# Substitutions in a minibinder against a Terrabacteria group-specific protein

The target is a group-specific protein from the Terrabacteria group, or possibly one domain of it.

Target sequence: MRFYVASSFKNKEQVKYVSHQLTMKGYVHSYDWTKNDRPTTLEALTEIGIKEKEAVMNSDVVIVLLPGGKGSHIELGIAIAAQKKIFLYSPDNDIDDLASTSTFYQLPEVQKVIGTLDDLLVTVCSKYQMIT

Starting binder sequence: GNIDKFRANIEDFSISAKQEGDYVVLYLNRKGKAPWTATPFFDEEEGEYKVYLLPKKDKSKVLEVTVKGVTELTLESLRKIAEKAVEKIKENE

Co-folded model of the target and the binder:
């Protein structure tokens, strides 16, 4: 199983933790954007954008860690359109709060996980451990 | 084998370890406060051990700390890891 983890840059350490734990289970990380240096040119931004788009398209599973940013919400949209398996993680019930939710969070193809990062990891690993 | 026997008292923490498949988890407990876990791993790119620290109180919080001078997980190196974990937790609080 190939996976991509999308979130805001503020959640870099959470992304690194989730990605590390999945890699330890033998899953393939498609692209680790947490290793990117800050871009200083528009050409560098284009190159990063191409890599991120390709990573979502080449993944079997897209994991989105809320709270997210502009980029992670765009990646959620790409994953929905490409019919990827989607896990949408929130530490709390803001994912279902009418003042802060999105219509796209509520799509039936988006699997919501509310709880700890370890709850997310158990949910993802349970899905793919049963396939083999 | 002896990883599951690890016990340490460091400052106000009571610390134990458990082998969880291919990796080790440290449980860091204090009277009257929510516990933390510590998960050491070897970072092959930097050539050093690192530790993820997760508090039970904050469901999505993760801290990362580097522990220099550790090349393998033993009862002795787990104490060094636990000392660094306690230091990092206290700095965060």
């Amino acid at each position: 199983m190939r996976f991509y983890v999308a979130s805001s840059f503020k959640n870099k350490e959470q992304v690194k933790y989730v990605s590390h734990q999945l890699t330890m289970k033998g899953y393939v990380h498609s692209y680790d954007w947490t290793k990117n240096d800050r871009p200083t040119t528009l050409e560098a931004l284009t190159e990063i954008g191409i890599k991120e788009k390709e990573a979502v398209m080449n993944s079997d599973v897209v994991i989105v860690l809320l709270p997210g940013g502009k980029g992670s919400h765009i990646e959620l949209g790409i994953a929905i359109a490409a019919q990827k398996k989607i896990f949408l993680y929130s530490p709390d019930n803001d994912i279902d709060d009418l003042a802060s939710t999105s219509t796209f969070y509520q799509l039936p193809e988006v699997q919501k996980v509310i709880g700890t990062l370890d709850d997310l990891l158990v949910t993802v690993c349970s899905k793919y451990q049963m396939i083999t | 084998g002896n990883i599951d026997k690890f016990r340490a008292n460091i400052e106000d923490f009571s610390i134990s370890a458990k082998q969880e498949g291919d990796y080790v988890v440290l449980y860091l407990n204090r009277k009257g406060k929510a516990p933390w876990t510590a998960t050491p791993f070897f970072d092959e790119e930097e050539g050093e051990y690192k530790v993820y620290l997760l508090p039970k109180k904050d469901k999505s919080k993760v801290l990362e700390v580097t522990v220099k001078g550790v090349t393998e997980l033993t009862l002795e190196s787990l104490r060094k890891i636990a000392e660094k974990a306690v230091e990092k937790i206290k700095e965060n609080e």

All structures and binding effects described here come from computation rather than experiment.

## 1. Lys59→His

Binder loop residue Lys59 rests against target Gly115 and Thr116 and shares a backbone hydrogen bond with Leu117. What does histidine do in its place?

Prediction: Binding is expected to stay about the same, so the starting design remains the template, the best design so far. His59 keeps those contacts, touches target Pro91 and hydrogen-bonds to the backbones of Pro91 and Gly115, with no evident benefit.

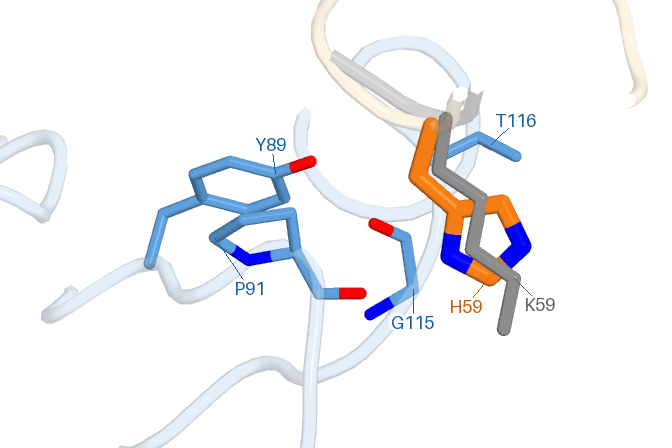
Lys59→His, with the old side chain in gray, the new one in orange, and target Tyr89, Pro91, Gly115 and Thr116 in blue. These views use one predicted model apiece and draw its polar contacts as dashes; the text follows the consensus of the predictions, so the two can differ.

## 2. Lys59→Pro

What if the same lysine, beside target Gly115, Thr116 and Leu117, becomes proline?

Prediction: This candidate is predicted to bind far worse, and no reliable bound arrangement emerges. Unlike lysine and histidine, proline lacks a backbone NH and restricts the chain's angles, which may distort the loop.

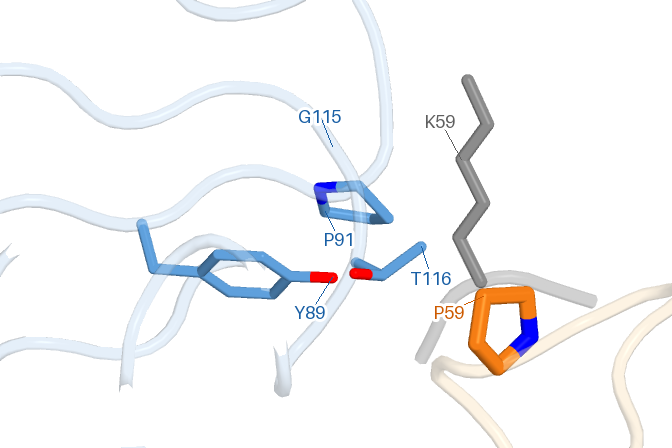
Lys59→Pro near target Tyr89, Pro91, Gly115 and Thr116.

## 3. Glu64→Gln

Glu64, on the binder's sixth strand, forms a salt bridge with target Lys16. How does a neutral amide of similar size compare?

Prediction: With glutamine, the binder is predicted to bind more weakly, and its placement becomes uncertain. The likely cause is the lost attraction to the lysine's positive charge.

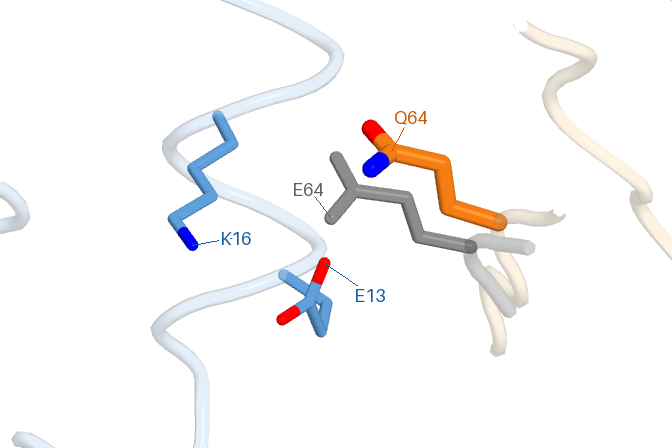
Glu64→Gln beside target Glu13 and Lys16.

## 4. Thr39→His

Thr39, on the binder's fourth strand, only grazes target Gln21. What happens with histidine there?

Prediction: The candidate is predicted to bind more tightly and becomes the template. His39 lies against Tyr17 on a target helix, probably because its ring reaches a surface that the shorter threonine cannot.

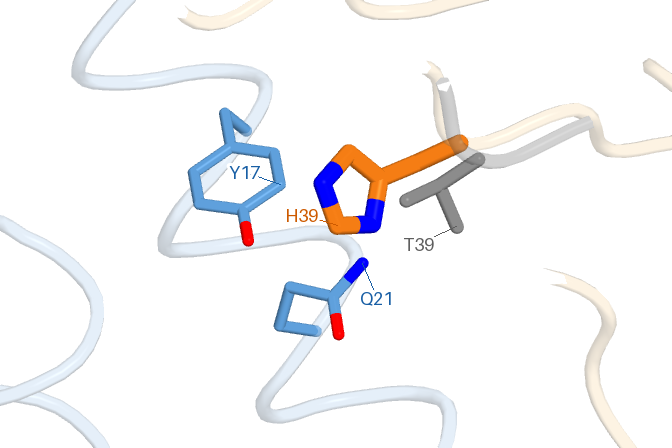
Thr39→His with target Tyr17 and Gln21.

## 5. Val62→Leu

Binder loop residue Val62 nestles against target Glu13, Gln14 and Tyr17. What is the effect of leucine, one carbon larger?

Prediction: Much weaker binding is predicted, with no dependable model of the complex. Valine may already fill the space along this helix, leaving little room for a larger side chain.

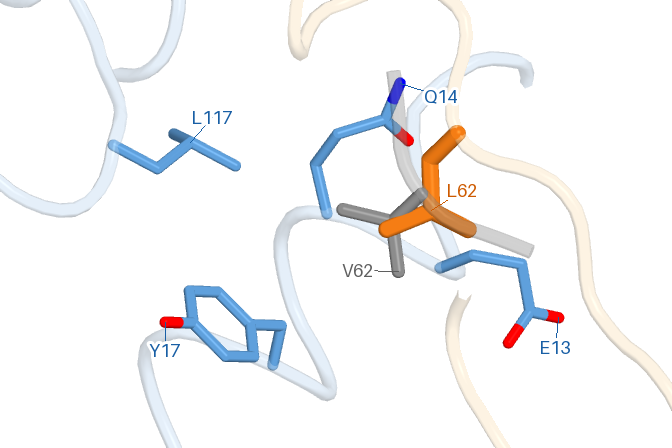
Val62→Leu among target Glu13, Gln14, Tyr17 and Leu117.

## 6. Ser60→Asn

In the same binder loop, Ser60 touches target Tyr89 and Pro91 and hydrogen-bonds through its backbone to Gln14. How does asparagine fare?

Prediction: Computed binding is essentially unchanged, and the template keeps serine. Asn60 retains the Gln14 bond and the Pro91 contact but leaves Tyr89. The backbone of binder Lys59 trades its bond to target Leu117 for one to Tyr89, so gains and losses may cancel.

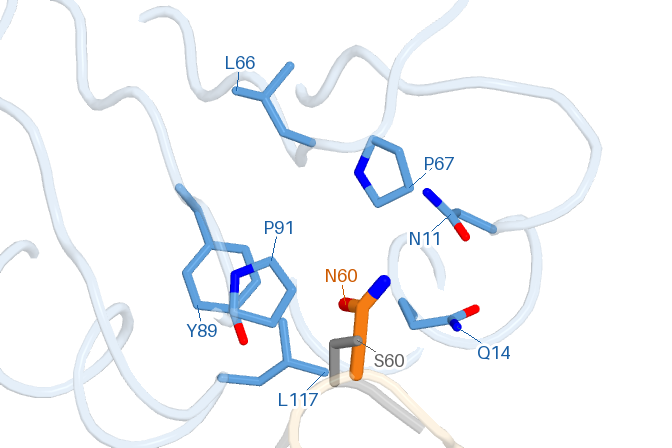
Ser60→Asn amid target residues including Gln14, Tyr89, Pro91 and Leu117.

## 7. Ser60→Thr

And if this serine, next to target Gln14, Tyr89 and Pro91, becomes threonine?

Prediction: This version is predicted to bind worse. Thr60 keeps serine's contacts, while binder Lys59 loses its backbone bond to target Leu117, this time without a replacement. Threonine branches close to the backbone and may strain the loop.

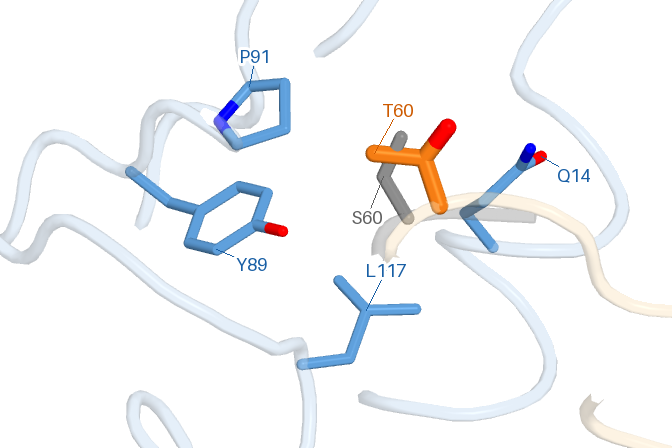
Ser60→Thr near target Gln14, Tyr89, Pro91 and Leu117.

## 8. Tyr23→Phe + Val62→Leu

Tyr23, on the binder's third strand, touches target Met24 and hydrogen-bonds to its backbone, while binder Val62 meets target Glu13, Gln14 and Tyr17. What comes of changing both?

Prediction: The candidate is predicted to bind far more weakly and cannot be placed with confidence. Leu62 alone causes a similar drop, so the effect of removing the tyrosine hydroxyl is unknown.

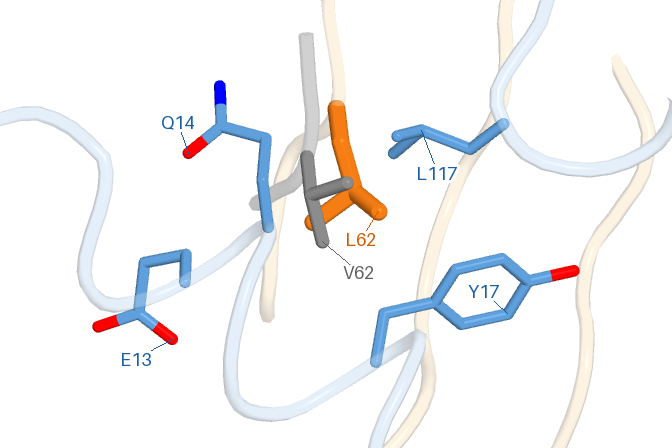
The Val62→Leu substitution of this pair, with target Glu13, Gln14, Tyr17 and Leu117.

## 9. Lys61→His

Binder loop residue Lys61 makes only glancing contact with target Gln14. Does histidine change anything?

Prediction: The binder is predicted to bind worse, so lysine stays. His61 is just as peripheral, and binder Lys59 gains contact with target Pro91. These contacts do not explain the decline.

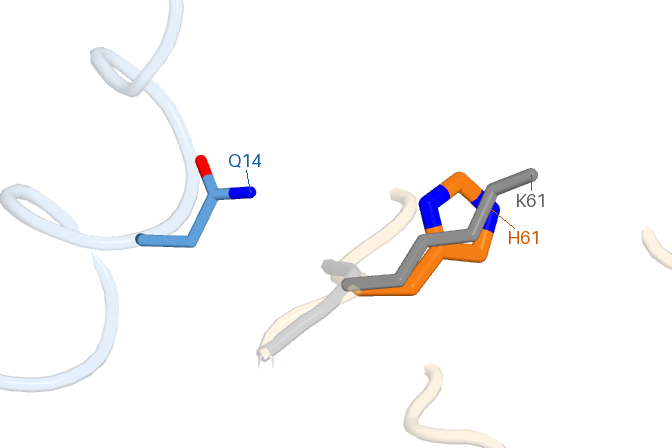
Lys61→His next to target Gln14.

## 10. Tyr52→Phe

Tyr52, on the binder's fifth strand, sits against target Lys16, Tyr17 and His20. What follows from removing its hydroxyl?

Prediction: The phenylalanine version is predicted to bind better and is carried forward as the template. Phe52 touches the same residues, so the contacts offer no clear reason. Possibly the ring does the useful work, and a partly buried hydroxyl costs more than it returns.

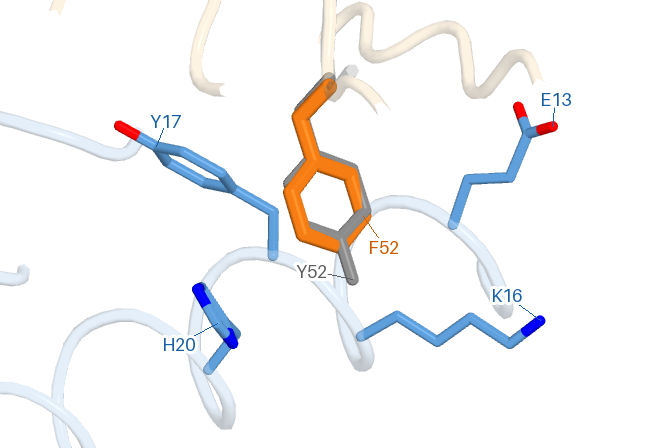
Tyr52→Phe with target Glu13, Lys16, Tyr17 and His20.

## 11. Val62→Ile

Isoleucine keeps valine's branching and adds a carbon. How does it compare with binder Val62 against target Glu13, Gln14 and Tyr17?

Prediction: Modelled binding is far worse, and no convincing complex forms. With both leucine and isoleucine disfavored, the limit appears to be size more than branching pattern.

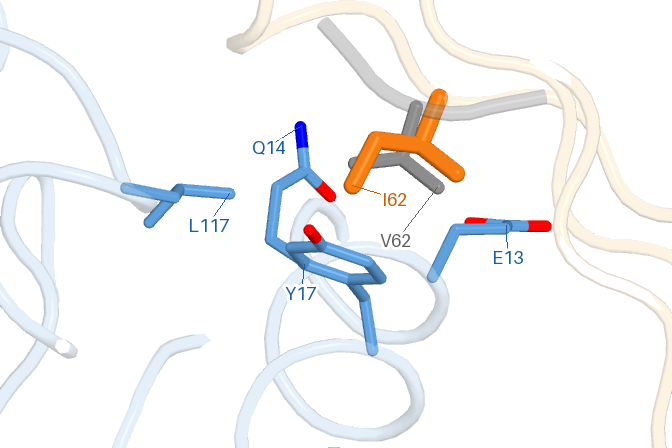
Val62→Ile among target Glu13, Gln14, Tyr17 and Leu117.

## 12. Tyr23→Gln

In the current template, binder Tyr23 leans on target Met24. What does a flexible, polar glutamine do there?

Prediction: This candidate is predicted to bind more tightly and takes over as the template. Gln23 hydrogen-bonds to target Gln21, suggesting that an amide suits this polar neighbor better than a bulky ring does.

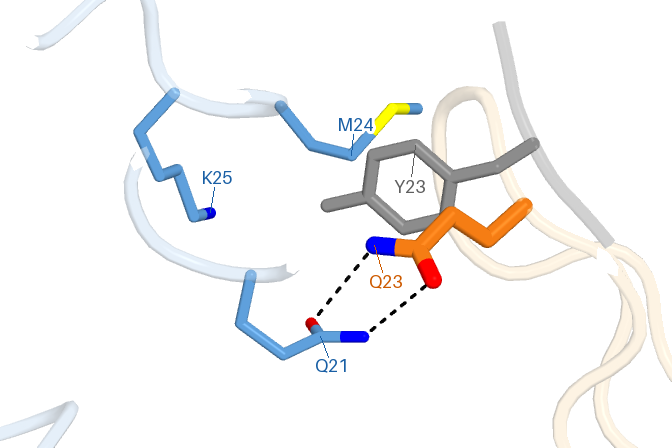
Tyr23→Gln near target Gln21, Met24 and Lys25.

## 13. Phe52→Leu

Binder Phe52 spans target Lys16, Tyr17 and His20. What if it stays hydrophobic but is no longer aromatic?

Prediction: With leucine, the design is predicted to bind much more weakly. Leu52 still touches Lys16 and Tyr17 but misses His20, and binder Lys50 comes close to the like-charged target Lys16. Lost coverage and repulsion probably outweigh new contacts from binder Lys59 and Glu64 to target Pro91 and Lys16, respectively.

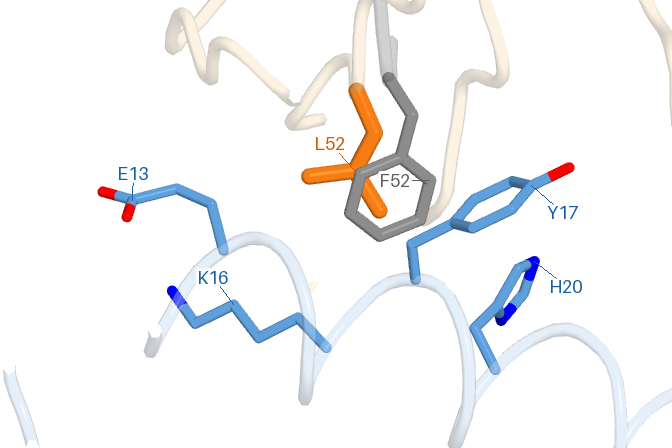
Phe52→Leu beside target Glu13, Lys16, Tyr17 and His20.

## 14. Leu54→Trp

Leu54, also on the binder's fifth strand, presses against target Tyr17. How does the much larger tryptophan fare?

Prediction: The candidate is predicted to bind far worse, with no trustworthy bound structure. Binder His39, Phe52 and Val62 also surround that tyrosine, so the double ring may not fit.

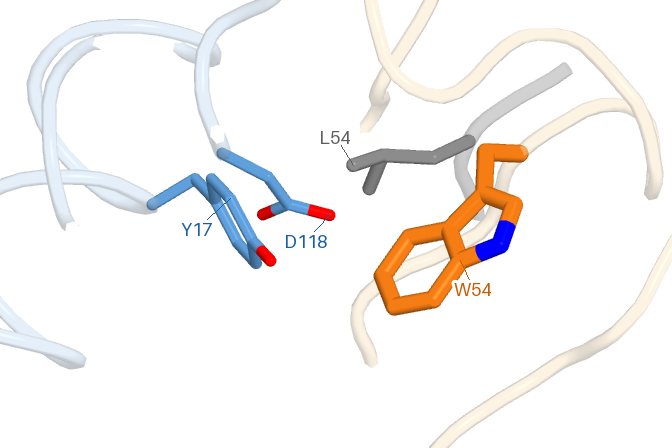
Leu54→Trp with target Tyr17 and Asp118.

## 15. Glu64→Asp

Binder Glu64 pairs with target Lys16. What happens when the same charge sits on a shorter side chain?

Prediction: Far weaker binding is expected. Asp64 loses the salt bridge and lies near the negatively charged target Glu13. Binder Lys50 gains a salt bridge to Glu13, and binder Phe41 gains contact with target Gln21 and Met24, but these do not compensate. Position 64 seems to need reach as well as charge.

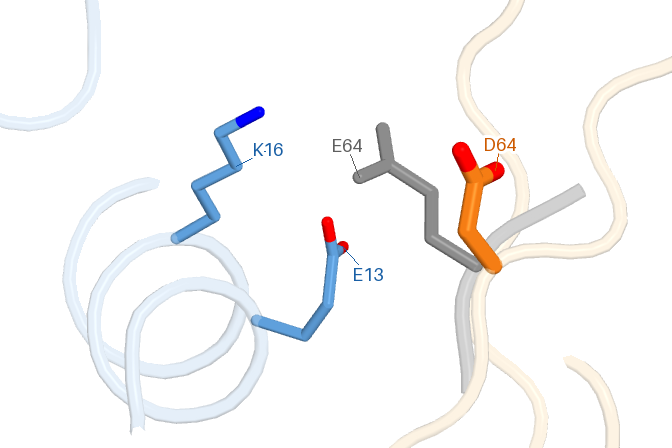
Glu64→Asp near target Glu13 and Lys16.

## 16. Gln23→Tyr + Leu54→Ala

Binder Gln23 hydrogen-bonds to target Gln21, and binder Leu54 touches target Tyr17. What results from restoring tyrosine at the first position and shortening the second?

Prediction: The pair is predicted to bind much worse, and the binder's position is unresolved. Tyr23 reverses an earlier gain and alanine probably leaves a gap beside Tyr17, though this candidate cannot separate their effects.

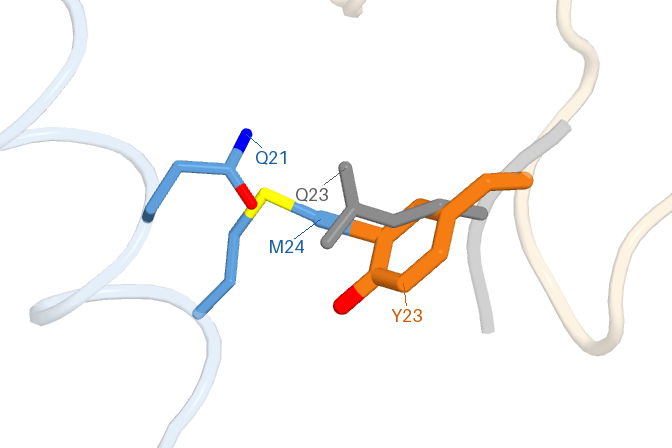
The Gln23→Tyr substitution of this pair, with target Gln21 and Met24.

## 17. Ser60→Val

Binder Ser60 contacts target Tyr89 and Pro91, with its backbone bonded to Gln14. How does hydrophobic valine compare?

Prediction: This design is predicted to bind more weakly. Val60 keeps the Gln14 bond and the Pro91 contact but exchanges Tyr89 for target Leu117. As with threonine, branching next to the backbone may suit the loop poorly.

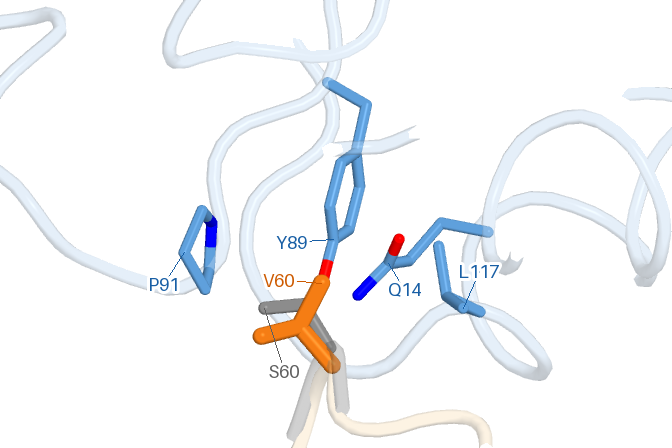
Ser60→Val among target Gln14, Tyr89, Pro91 and Leu117.

## 18. Asp22→Asn + Ser60→Gly

Binder loop residue Asp22 has no lasting contact with the target, while Ser60 meets target Gln14, Tyr89 and Pro91. What if one loses its charge and the other its side chain?

Prediction: Together they are predicted to bind better, and both enter the template. Asn22 touches target Met24 and hydrogen-bonds to its backbone. The Gly60 backbone bonds to target Gln14 and Tyr89, while binder Lys59 loses its backbone bond to target Leu117. The gain could come from the new amide, from glycine letting the loop settle closer, or from both.

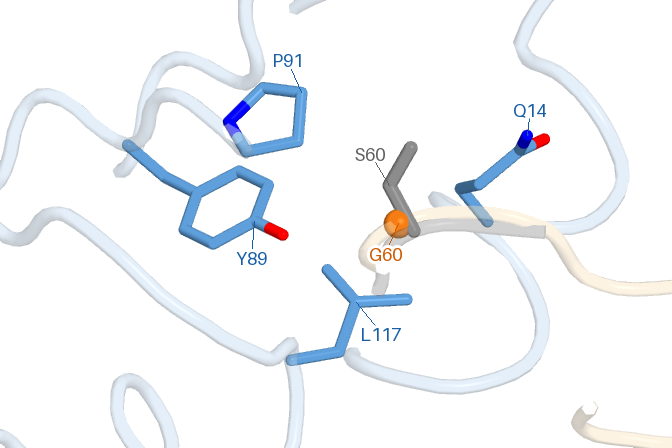
The Ser60→Gly substitution of this pair, with target Gln14, Tyr89, Pro91 and Leu117.

## What does this target want from a binder?

Candidate 18 is the best overall. It carries Asp22→Asn + Tyr23→Gln + Thr39→His + Tyr52→Phe + Ser60→Gly and is predicted to bind far more tightly than the starting design, with a confidently modelled interface.

Final binder sequence: GNIDKFRANIEDFSISAKQEGNQVVLYLNRKGKAPWTAHPFFDEEEGEYKVFLLPKKDKGKVLEVTVKGVTELTLESLRKIAEKAVEKIKENE

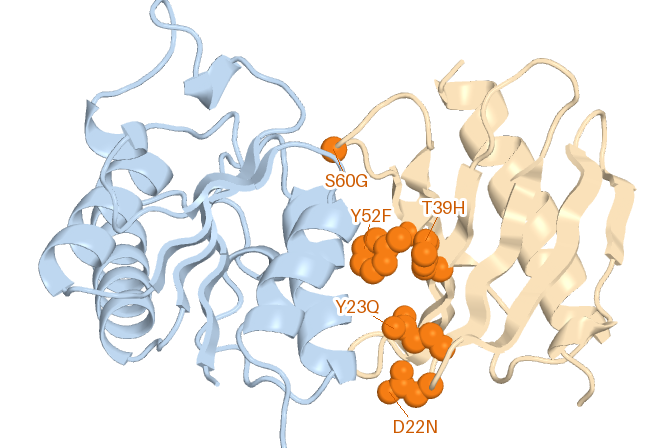
The final complex, with the target in pale blue, the binder in pale orange and the side chains that differ from the start as orange spheres.

The predictions favor a close fit along the target helix bearing Lys16, Tyr17 and His20. On the binder, that means phenylalanine at 52, histidine at 39, leucine at 54 and valine at 62, all gathered around target Tyr17, plus glutamate at 64 to reach target Lys16. Binder Phe41 against target His20 and binder Glu45 paired with target Lys35 also belong to the interface, though neither is varied.

Toward the edges, the predictions favor glutamine at binder position 23, bonded to target Gln21, and the combination of Asn22 and Gly60, which is tested only as a pair. Position 59 accepts lysine or histidine.

They disfavor larger side chains at 62, tryptophan and possibly alanine at 54, leucine in place of the ring at 52, and a shorter or neutral residue at 64. In the binder's loop, they argue against proline at 59, threonine or valine at 60, and histidine at 61.